The target is the protein with UniProt accession B3QQE0.

Target sequence: MKINLDRTSSGFCIGVQGTIHVAEEKLNQSGELYCLGDVVHNEVEVKRLEALGMETIDIPAFEELRDAEVLIRAHGEPPSTYETARRNNLAITDTTCPVVAKLQKTAKMLHQLGYQVIIYGKKIHPEVIGINGQCNDEGVVIKHPDLSDEAEIAPLDLGRKTALISQTTMDVPGFYELKKNLEKLFAEHGHRNPGTKSGEWMAVRDIDITSEKTGGRAMPELVYKDTICRQVSSRNGKLRDFALANDCIVFAAGRKSSNGQVLYSICKDANPHSYFIEDVDEIQPEWFVGENGKPVESVGICGATSTPMWLLEKVANYIGKTFGDDSGNPDA

Starting nanobody, numbered sequentially along the chain, as is the target: EVQLVESGGGVVQPGRSLRLSCAASGFTFDDYAMHWVRQAPGKGLEWIGNIYYSGSTFYNPSLKSLVTISRDDSTNTLYLQMNSLRAEDTAIYYCAKEYLGSWDFDYWGKGTLVTVSS

Modelled complex:
Amino acid sequence: MKINLDRTSSGFCIGVQGTIHVAEEKLNQSGELYCLGDVVHNEVEVKRLEALGMETIDIPAFEELRDAEVLIRAHGEPPSTYETARRNNLAITDTTCPVVAKLQKTAKMLHQLGYQVIIYGKKIHPEVIGINGQCNDEGVVIKHPDLSDEAEIAPLDLGRKTALISQTTMDVPGFYELKKNLEKLFAEHGHRNPGTKSGEWMAVRDIDITSEKTGGRAMPELVYKDTICRQVSSRNGKLRDFALANDCIVFAAGRKSSNGQVLYSICKDANPHSYFIEDVDEIQPEWFVGENGKPVESVGICGATSTPMWLLEKVANYIGKTFGDDSGNPDA
Amino acid sequence: EVQLVESGGGVVQPGRSLRLSCAASGFTFDDYAMHWVRQAPGKGLEWIGNIYYSGSTFYNPSLKSLVTISRDDSTNTLYLQMNSLRAEDTAIYYCAKEYLGSWDFDYWGKGTLVTVSS
């Protein structure tokens, strides 16, 4: 019986997992750490880290805090947060996700090059607040790709050189719909990149932005960069494929987690031999017996976006130790 | 106070179509992705699909040809159109609000019962 642990489409996203790992390391070293906002949207995990010495604080508490260590979450913070930390003599442990950190740098460089930066995203979202902070809060945030919200588009200067980027968690179809509608809007205003009849904007890469050139030429006036993280948007499909690839599925999550229940339904729909657990004591031996009365050939272990990887590893080790002779070595 | 109120359920004959509504209040509706989820008698939850505030929709592949999700941000209303209903579509249908792109649902409606019966 082979045991397959889903490390790629189960558990916290890679940025949140990195944040939790760093938090644990700091807490093991010092026994105390402040976190600006909830480290993860999971009360059990937050309580676990608080038991190790973490204290969650909000912006007002952060502004009054002095001479302490503060962890910055995966979605990052605007420059003003770091300025406050410097002023208050705070030691910053920055766990901004590399994807988000790269996007912040992209936004900053585009702004410094004189681009009007358009951000496809939600104005209230912490990631967008951080990105727009890199643009001195001058970024134009648009969440309606059809340009139907006049208040969103009112700040646009249609004659200015312009760059479109996105919050990492937005939908791909919406981003390209927005791009098309902006191309039309700017072209109707008489603003096009040279040599484009339809007024298409030019895709740019990080190397283009850092070199201020594309193919040896100055960057064009109208550009875009697709900054959407595909890992998040494809999770449901990957989870379904994992469920189909195994003879039975053990899905670990909290029963009170609506995320867990919905994602379990995706597994169950794909593989009727899917079983929900909160912990190893709920595992039933009959789950691992095939229709022929012999052990199933494979067991997939997965969980919700809120399921800690240590719990999935615990489940894999338990099943391997208890029911499998050829497993004891979960996928690393 | 956040409220989600489903309506449009009832008894319907197999093969017919039905449109469910979810009236939303107490939050900025067009800032959030919205989901439809159902629960058949004696069964667990089943995800039907979602719709982003952009209008983009994603569906459970096993239901994709049978359902359409739409939203009207001017009336704060989410819709589920169901076609060619079958007895196995008998369920309580819930709308749910997504928390900040997390695929975690912080508010649910009380549900509306659809019974497909000949």
């Amino acid at each position: 019986m082979k045991i397959n642990l889903d490390r790629t489409s189960s558990g916290f996203c890679i940025g949140v997992q990195g944040t939790i790992h760093v938090a644990e390391e700091k807490l093991n070293q010092s026994g105390e750490l402040y976190c600006l906002g909830d480290v993860v949207h999971n009360e059990v995990e937050v309580k676990r880290l608080e038991a190790l010495g973490m204290e969650t604080i909000d912006i007002p508490a952060f502004e009054e805090l002095r001479d302490a260590e503060v962890l910055i979450r995966a979605h990052g913070e605007p420059p003003s947060t770091y300025e406050t930390a410097r002023r208050n003599n705070l030691a910053i442990t920055d766990t901004t996700c590399p994807v988000v950190a790269k996007l912040q740098k992209t936004a900053k460089m585009l702004h410094q090059l004189g681009y009007q930066v358009i951000i496809y995203g939600k104005k209230i979202h912490p990631e967008v607040i951080g990105i727009n902070g890199q643009c001195n809060d001058e970024g134009v945030v648009i969440k309606h790709p059809d340009l139907s919200d006049e208040a969103e588009i009112a700040p646009l200067d249609l004659g200015r050189k312009t760059a479109l980027i996105s919050q990492t968690t937005m939908d791909v179809p919406g981003f390209y719909e927005l791009k098309k509608n902006l191309e039309k809007l700017f072209a109707e205003h008489g603003h096009r990149n040279p040599g484009t009849k339809s007024g298409e904007w030019m895709a740019v890469r990080d190397i283009d932005i850092t070199s201020e050139k594309t193919g040896g030429r100055a960057m064009p006036e109208l550009v875009y960069k697709d900054t959407i993280c595909r890992q998040v948007s494809s999770r449901n499909g990957k989870l379904r494929d994992f469920a189909l690839a195994n003879d039975c599925i053990v899905f670990a999550a909290g029963r009170k987690s609506s995320n867990g229940q919905v994602l379990y339904s995706i597994c169950k729909d794909a593989n009727p031999h899917s079983y929900f657990i909160e912990d190893v004591d709920e595992i039933q031996p009959e789950w691992f017996v095939g229709e022929n009365g012999k052990p199933v050939e494979s067991v997939g272990i997965c969980g919700a976006t809120s399921t800690p990887m240590w719990l999935l590893e615990k489940v894999a080790n338990y099943i391997g130790k208890t029911f499998g002779d050829d497993s004891g070595n979960p996928d690393a | 106070e956040v409220q989600l109120v489903e309506s449009g359920g009832g008894v319907v004959q197999p093969g017919r179509s039905l449109r469910l509504s979810c009236a939303a209040s107490g939050f900025t509706f067009d800032d959030y992705a919205m989901h439809w989820v159902r629960q058949a008698p004696g069964k667990g939850l089943e995800w039907i699909g979602n719709i982003y505030y952009s209008g983009s929709t994603f569906y459970n592949p096993s239901l994709k040809s049978l359902v359409t999700i739409s939203r009207d941000d001017s009336t704060n209303t989410l819709y589920l159109q169901m076609n060619s209903l079958r007895a196995e579509d008998t369920a309580i249908y819930y709308c749910a609000k997504e928390y900040l792109g997390s695929w975690d649902f912080d508010y649910w409606g009380k549900g509306t019962l659809v019974t497909v019966s000949s």

All structures and all effects of sequence changes described here are computed, not measured.

Modelling glycine 101 to glutamate with aspartate 104 to serine suggests unchanged, equally poor binding. Neither the starting nanobody nor this CDR3 mutant docks convincingly, so there are no contacts to interpret. The starting sequence remains the template.

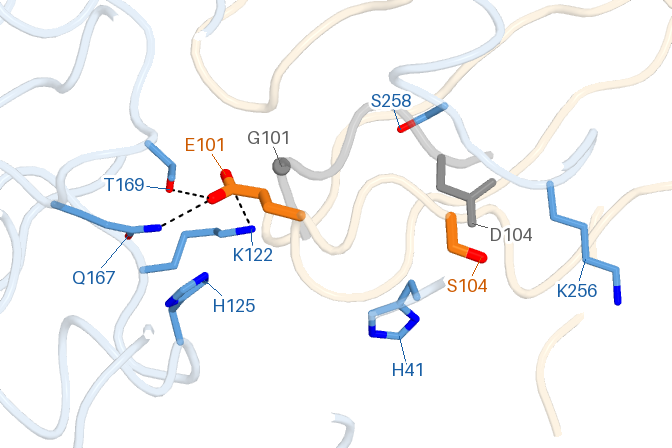
Glycine 101 to glutamate and aspartate 104 to serine, with old side chains gray, new ones orange, and target residues including His41 and Lys122 blue. Each close-up shows one of several predicted models, with close polar atoms joined by dashes; some don't hold up in repeat predictions, and the text doesn't count them.

Against the target, the tyrosine 53 to glutamate mutant is predicted to perform far better than the template. A defined pose appears, with this CDR2 glutamate lying against target Lys122 and forming a salt bridge. That charge pair, which tyrosine cannot offer, plausibly anchors the loop. Glu53 is kept.

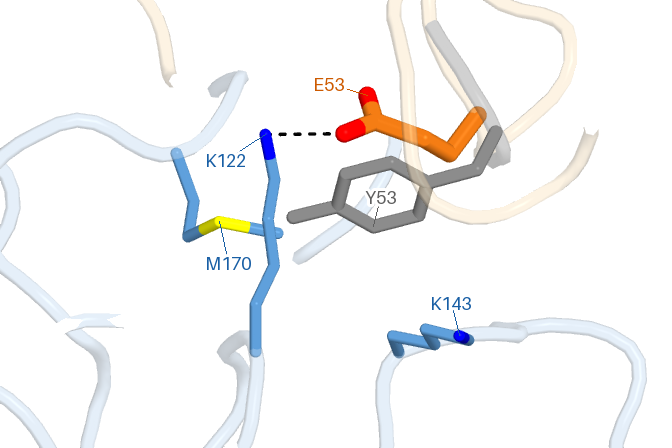
Tyrosine 53 to glutamate, with target Lys122, Lys143 and Met170.

Should the binder carry aspartate 104 to serine, its affinity is expected to hold steady. Serine preserves the hydrogen bond to target His41 and adds a backbone bond to target Ser258, so the charge seems dispensable here. The template keeps Asp104.

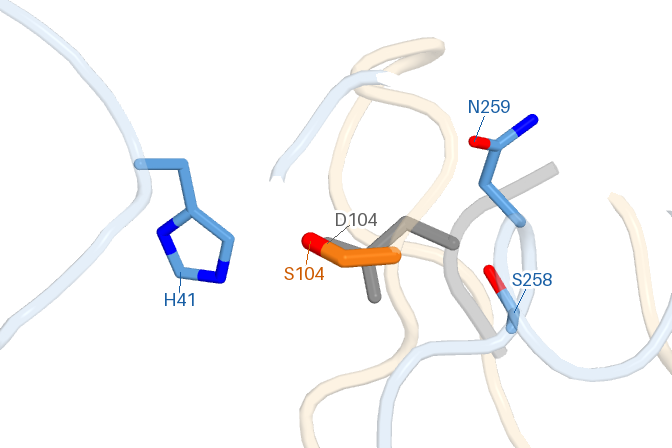
Aspartate 104 to serine, with target His41, Ser258 and Asn259.

On this prediction, aspartate 104 to threonine would leave binding about the same. Threonine gives up the bond to target His41 and rests against target Lys256, while binder Pro61 reaches target Ser265 and Asp269. Gains and losses may cancel, and the template stands.

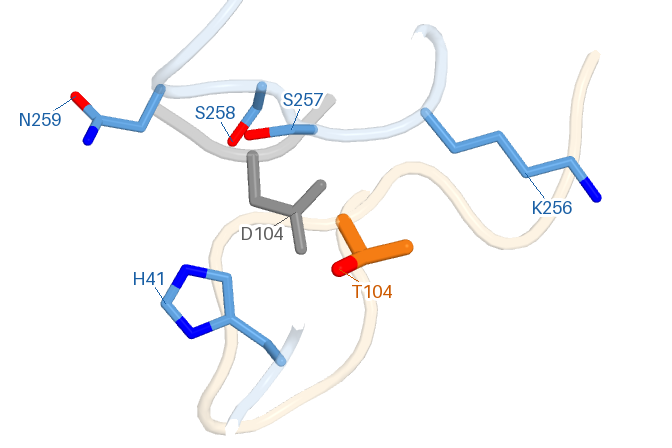
Aspartate 104 to threonine, with target His41 and Lys256 to Asn259.

For phenylalanine 58 to tyrosine, glutamate 98 to valine and glycine 101 to glutamate together, the computed result is a loss in binding. None of these CDR2 and CDR3 positions touches the target consistently in the template, so the contacts do not explain why docking becomes uncertain. The mutant is dropped.

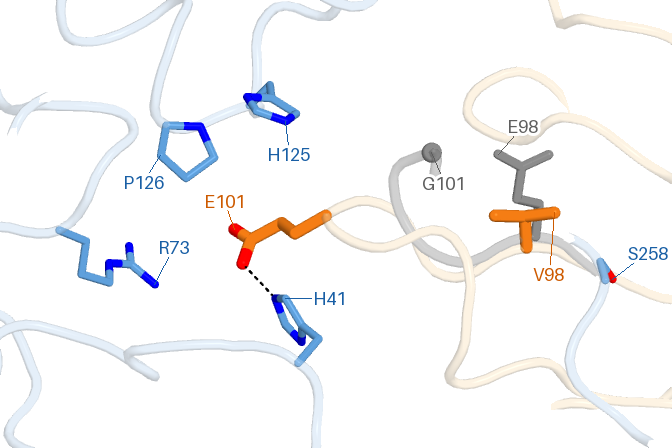
Glycine 101 to glutamate and glutamate 98 to valine near target His41, Arg73 and Ser258, with the old binder overlaid on the new pose.

Modelling glutamate 53 to tryptophan, tryptophan 103 to aspartate and aspartate 104 to glutamate suggests far poorer binding. The mutant gives up both the salt bridge to target Lys122 and the CDR3 ring lying on target Asn236, Val262 and Ile266. Losing two likely anchors may be why no reliable pose survives, and the template is unchanged.

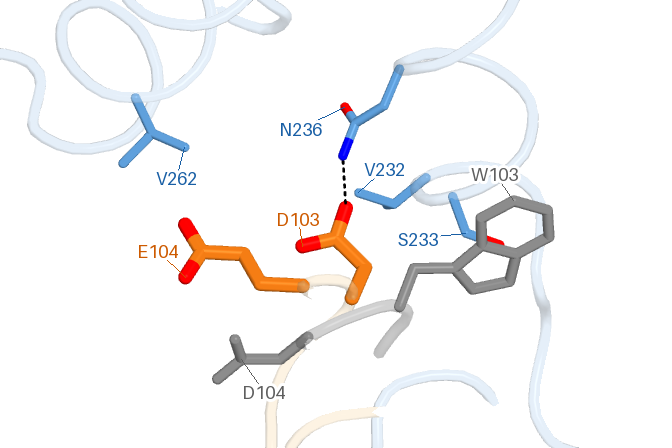
Tryptophan 103 to aspartate and aspartate 104 to glutamate near target Asn236 and Val262, with the old binder overlaid on the new pose.

The glycine 101 to glutamate mutant is predicted to outperform the template. Where glycine makes no lasting contact, the carboxylate pairs with target Lys122 and hydrogen-bonds to target Gln167 and Thr169. Its earlier showings probably reflect the accompanying replacements or, at first, the absence of Glu53. Glu101 joins the template.

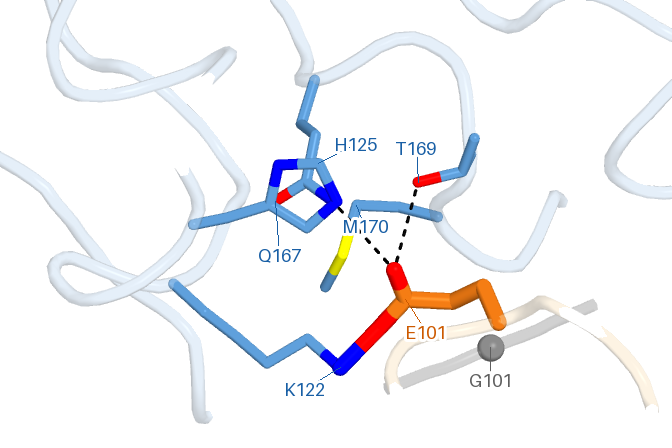
Glycine 101 to glutamate, with target Lys122, Gln167 and Thr169.

Should the binder carry glutamate 53 to tryptophan, tyrosine 99 to histidine and tryptophan 103 to aspartate, its predicted affinity will fall. In a shifted pose, Trp53 trades the salt bridge for packing against target Lys122, Lys143 and Met170, and position 99 loses target His41. Asp103 finds target Ser258 and Thr305, but the former ring's contacts with target Leu263 and Ile266 are gone. The cost cannot be pinned on one replacement, and none is kept.

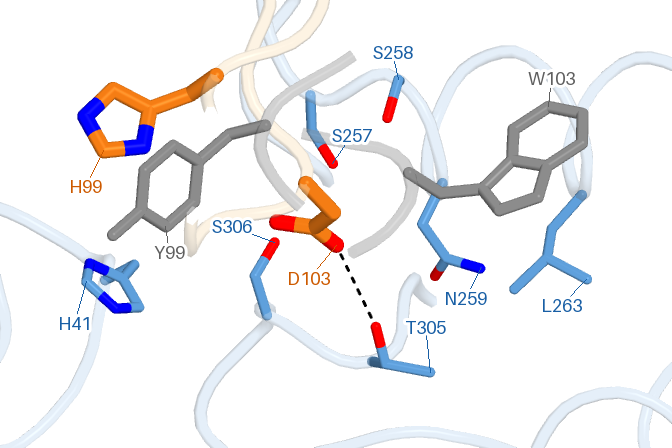
Tryptophan 103 to aspartate and tyrosine 99 to histidine, with target His41, Ser258 and Thr305.

On this prediction, serine 102 to leucine with tryptophan 103 to tyrosine would make binding weaker. Leu102 settles against target His41 and His75, while Tyr103 makes backbone bonds with target Ser257 and Ser258. The pose moves, costing binder Asp31 its bond to target Lys122 and bringing binder Asp30 near target Asp149, where like charges may repel. The template stays.

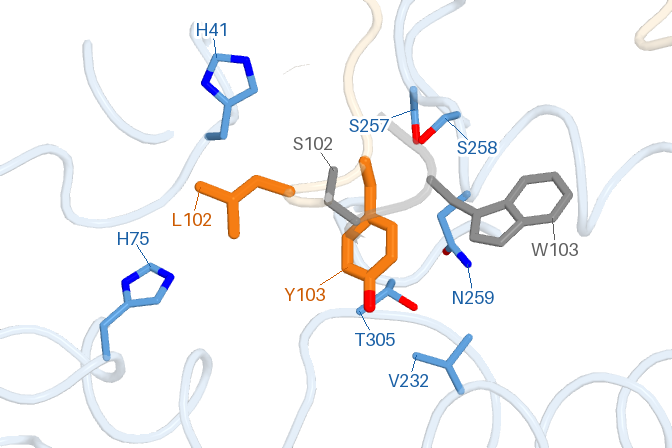
Tryptophan 103 to tyrosine and serine 102 to leucine, with target His41, His75 and Ser258.

For glutamate 53 to tryptophan, glutamate 98 to valine and tryptophan 103 to aspartate, modelled binding shows a loss relative to the template. Asp103 hydrogen-bonds to target Ser257 and Ser306, Trp53 again covers target Lys122, and Val98 only grazes target Ser258. As the pose shifts, however, CDR1 loses its bonds to target Lys122 and Lys143, which may outweigh the gains. This mutant is also set aside.

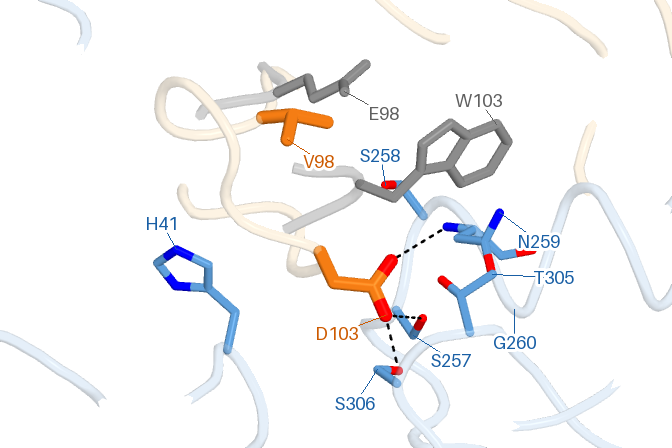
Tryptophan 103 to aspartate and glutamate 98 to valine near target Ser257, Ser258 and Ser306, with the old binder overlaid on the new pose.

Modelling tryptophan 103 to aspartate with aspartate 104 to glutamate suggests better binding. Position 103 exchanges largely hydrophobic packing for hydrogen bonds with target Ser257, Ser258, Asn259 and Ser306, whose hydroxyls and backbone amides suit a small carboxylate. The longer Glu104 hydrogen-bonds to target His41, and the shifted framework sets Trp47 against target Gln261. Having both Glu53 and Glu101 may help the binder accommodate the move. Both replacements enter the template, with the credit shared.

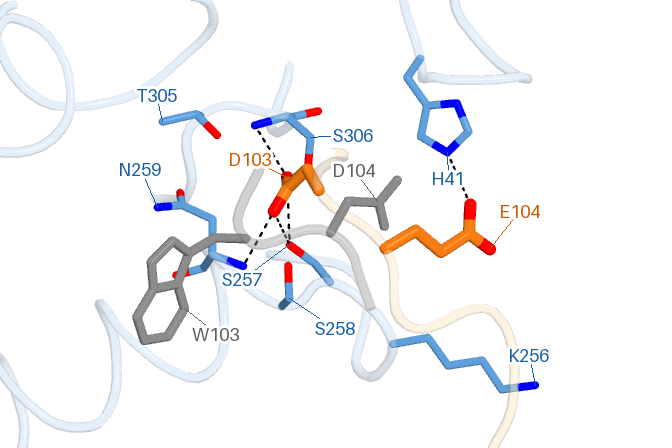
Tryptophan 103 to aspartate and aspartate 104 to glutamate, with target His41, Ser257, Ser258 and Ser306.

The mutant combining aspartate 31 to tyrosine, tyrosine 52 to lysine, leucine 100 to lysine, glutamate 101 to aspartate and phenylalanine 105 to lysine is predicted to perform far worse than the template. It has no dependable pose and is discarded. In the template, Asp31 pairs with target Lys143, Leu100 meets target Ile124, and Phe105 lies along target Lys256 to Ser258. Removing an acid and adding three lysines probably suits this lysine-rich surface badly.

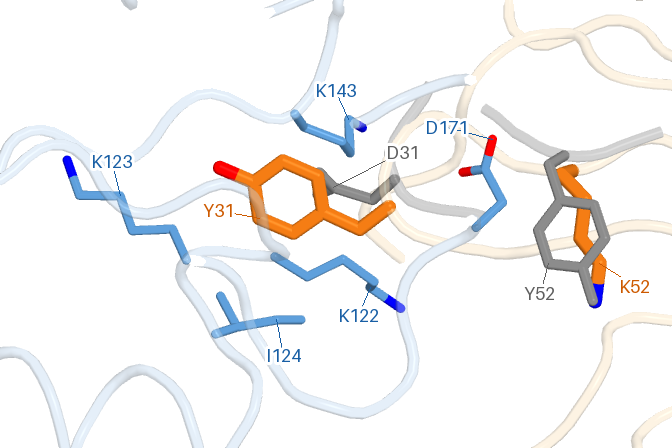
Aspartate 31 to tyrosine and tyrosine 52 to lysine, with target Lys122, Lys143 and Asp171.

Should the binder carry aspartate 31 to glutamine, tyrosine 52 to histidine, serine 54 to threonine, glutamate 104 to glutamine and phenylalanine 105 to histidine, its affinity is expected to fall steeply. These milder replacements still remove the charge facing target Lys143 and alter the partners of target Asp171, His41 and Lys256. No credible pose remains, perhaps through accumulated small losses, and the template is retained.

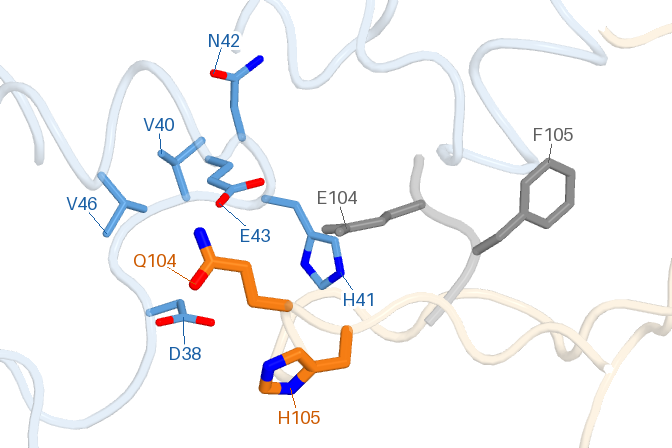
Glutamate 104 to glutamine and phenylalanine 105 to histidine near target His41, Asn42 and Glu43, with the old binder overlaid on the new pose.

On this prediction, glutamate 53 to tryptophan, lysine 97 to arginine, glutamate 98 to valine, tyrosine 99 to glutamate and serine 102 to glycine would together make binding stronger. Trp53 spreads over target Lys122, Lys143 and Met170, whose aliphatic stretches suit an indole. Binder Glu101 leaves target Lys122 and now pairs with target Arg73. The four new CDR3 residues make little or no contact and may act through loop shape. No single contribution is isolated, and all five are carried forward.

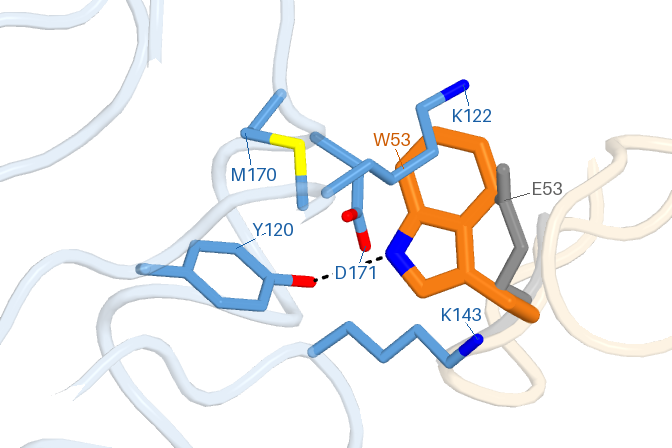
Glutamate 53 to tryptophan, with target Lys122, Lys143 and Met170.

For serine 54 to arginine with leucine 100 to threonine, the computed result is a large loss in binding. In the template, Ser54 fits against target Pro145 and hydrogen-bonds to target Asp171, while Leu100 leans on target Lys122 and Ile124. Arginine may be too bulky, or threonine too short and polar. Docking becomes unreliable, and neither is kept.

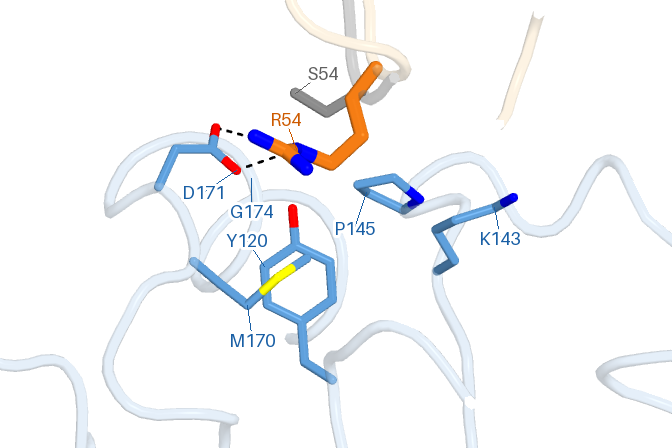
Serine 54 to arginine, with target Lys143, Pro145 and Asp171.

The best design, predicted to bind far better than the start, carries Trp53, Arg97, Val98, Glu99, Glu101, Gly102, Asp103 and Glu104: EVQLVESGGGVVQPGRSLRLSCAASGFTFDDYAMHWVRQAPGKGLEWIGNIYWSGSTFYNPSLKSLVTISRDDSTNTLYLQMNSLRAEDTAIYYCARVELEGDEFDYWGKGTLVTVSS

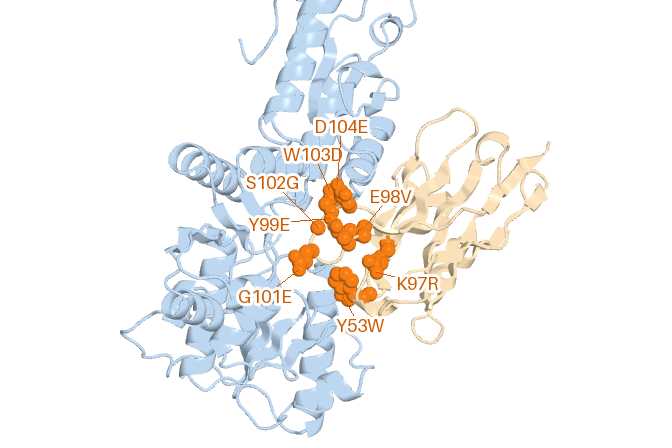
The final complex, with the target pale blue, the binder pale orange and side chains that differ from the start as orange spheres.

The predictions favor a binder that meets this target's basic residues with acids: Asp30 and Asp31 at target Lys143, and Glu101 at target Lys122 or Arg73. They also favor hydrophobic packing from Leu100 and Phe105, and Tyr52 with a small hydroxyl side chain at 54 beside target Asp171, though these positions are only varied in groups. Framework Trp47 and residues 60 to 62 add support along the target helix from Gln261 to Asp269.

Two positions depend on context. Glutamate at 53 first establishes a pose, while tryptophan there is favored only alongside the remodelled CDR3. Aspartate at 103 suits the target's serine-rich site around Ser257, but its gain comes with Glu101 and Glu104 present. Before that rearrangement, position 104 tolerates serine or threonine. The things to avoid, on these predictions, are new positive charge facing the target's lysines, polar residues in place of Leu100 or Phe105, and replacing the anchors at 53 and 103 in a single step.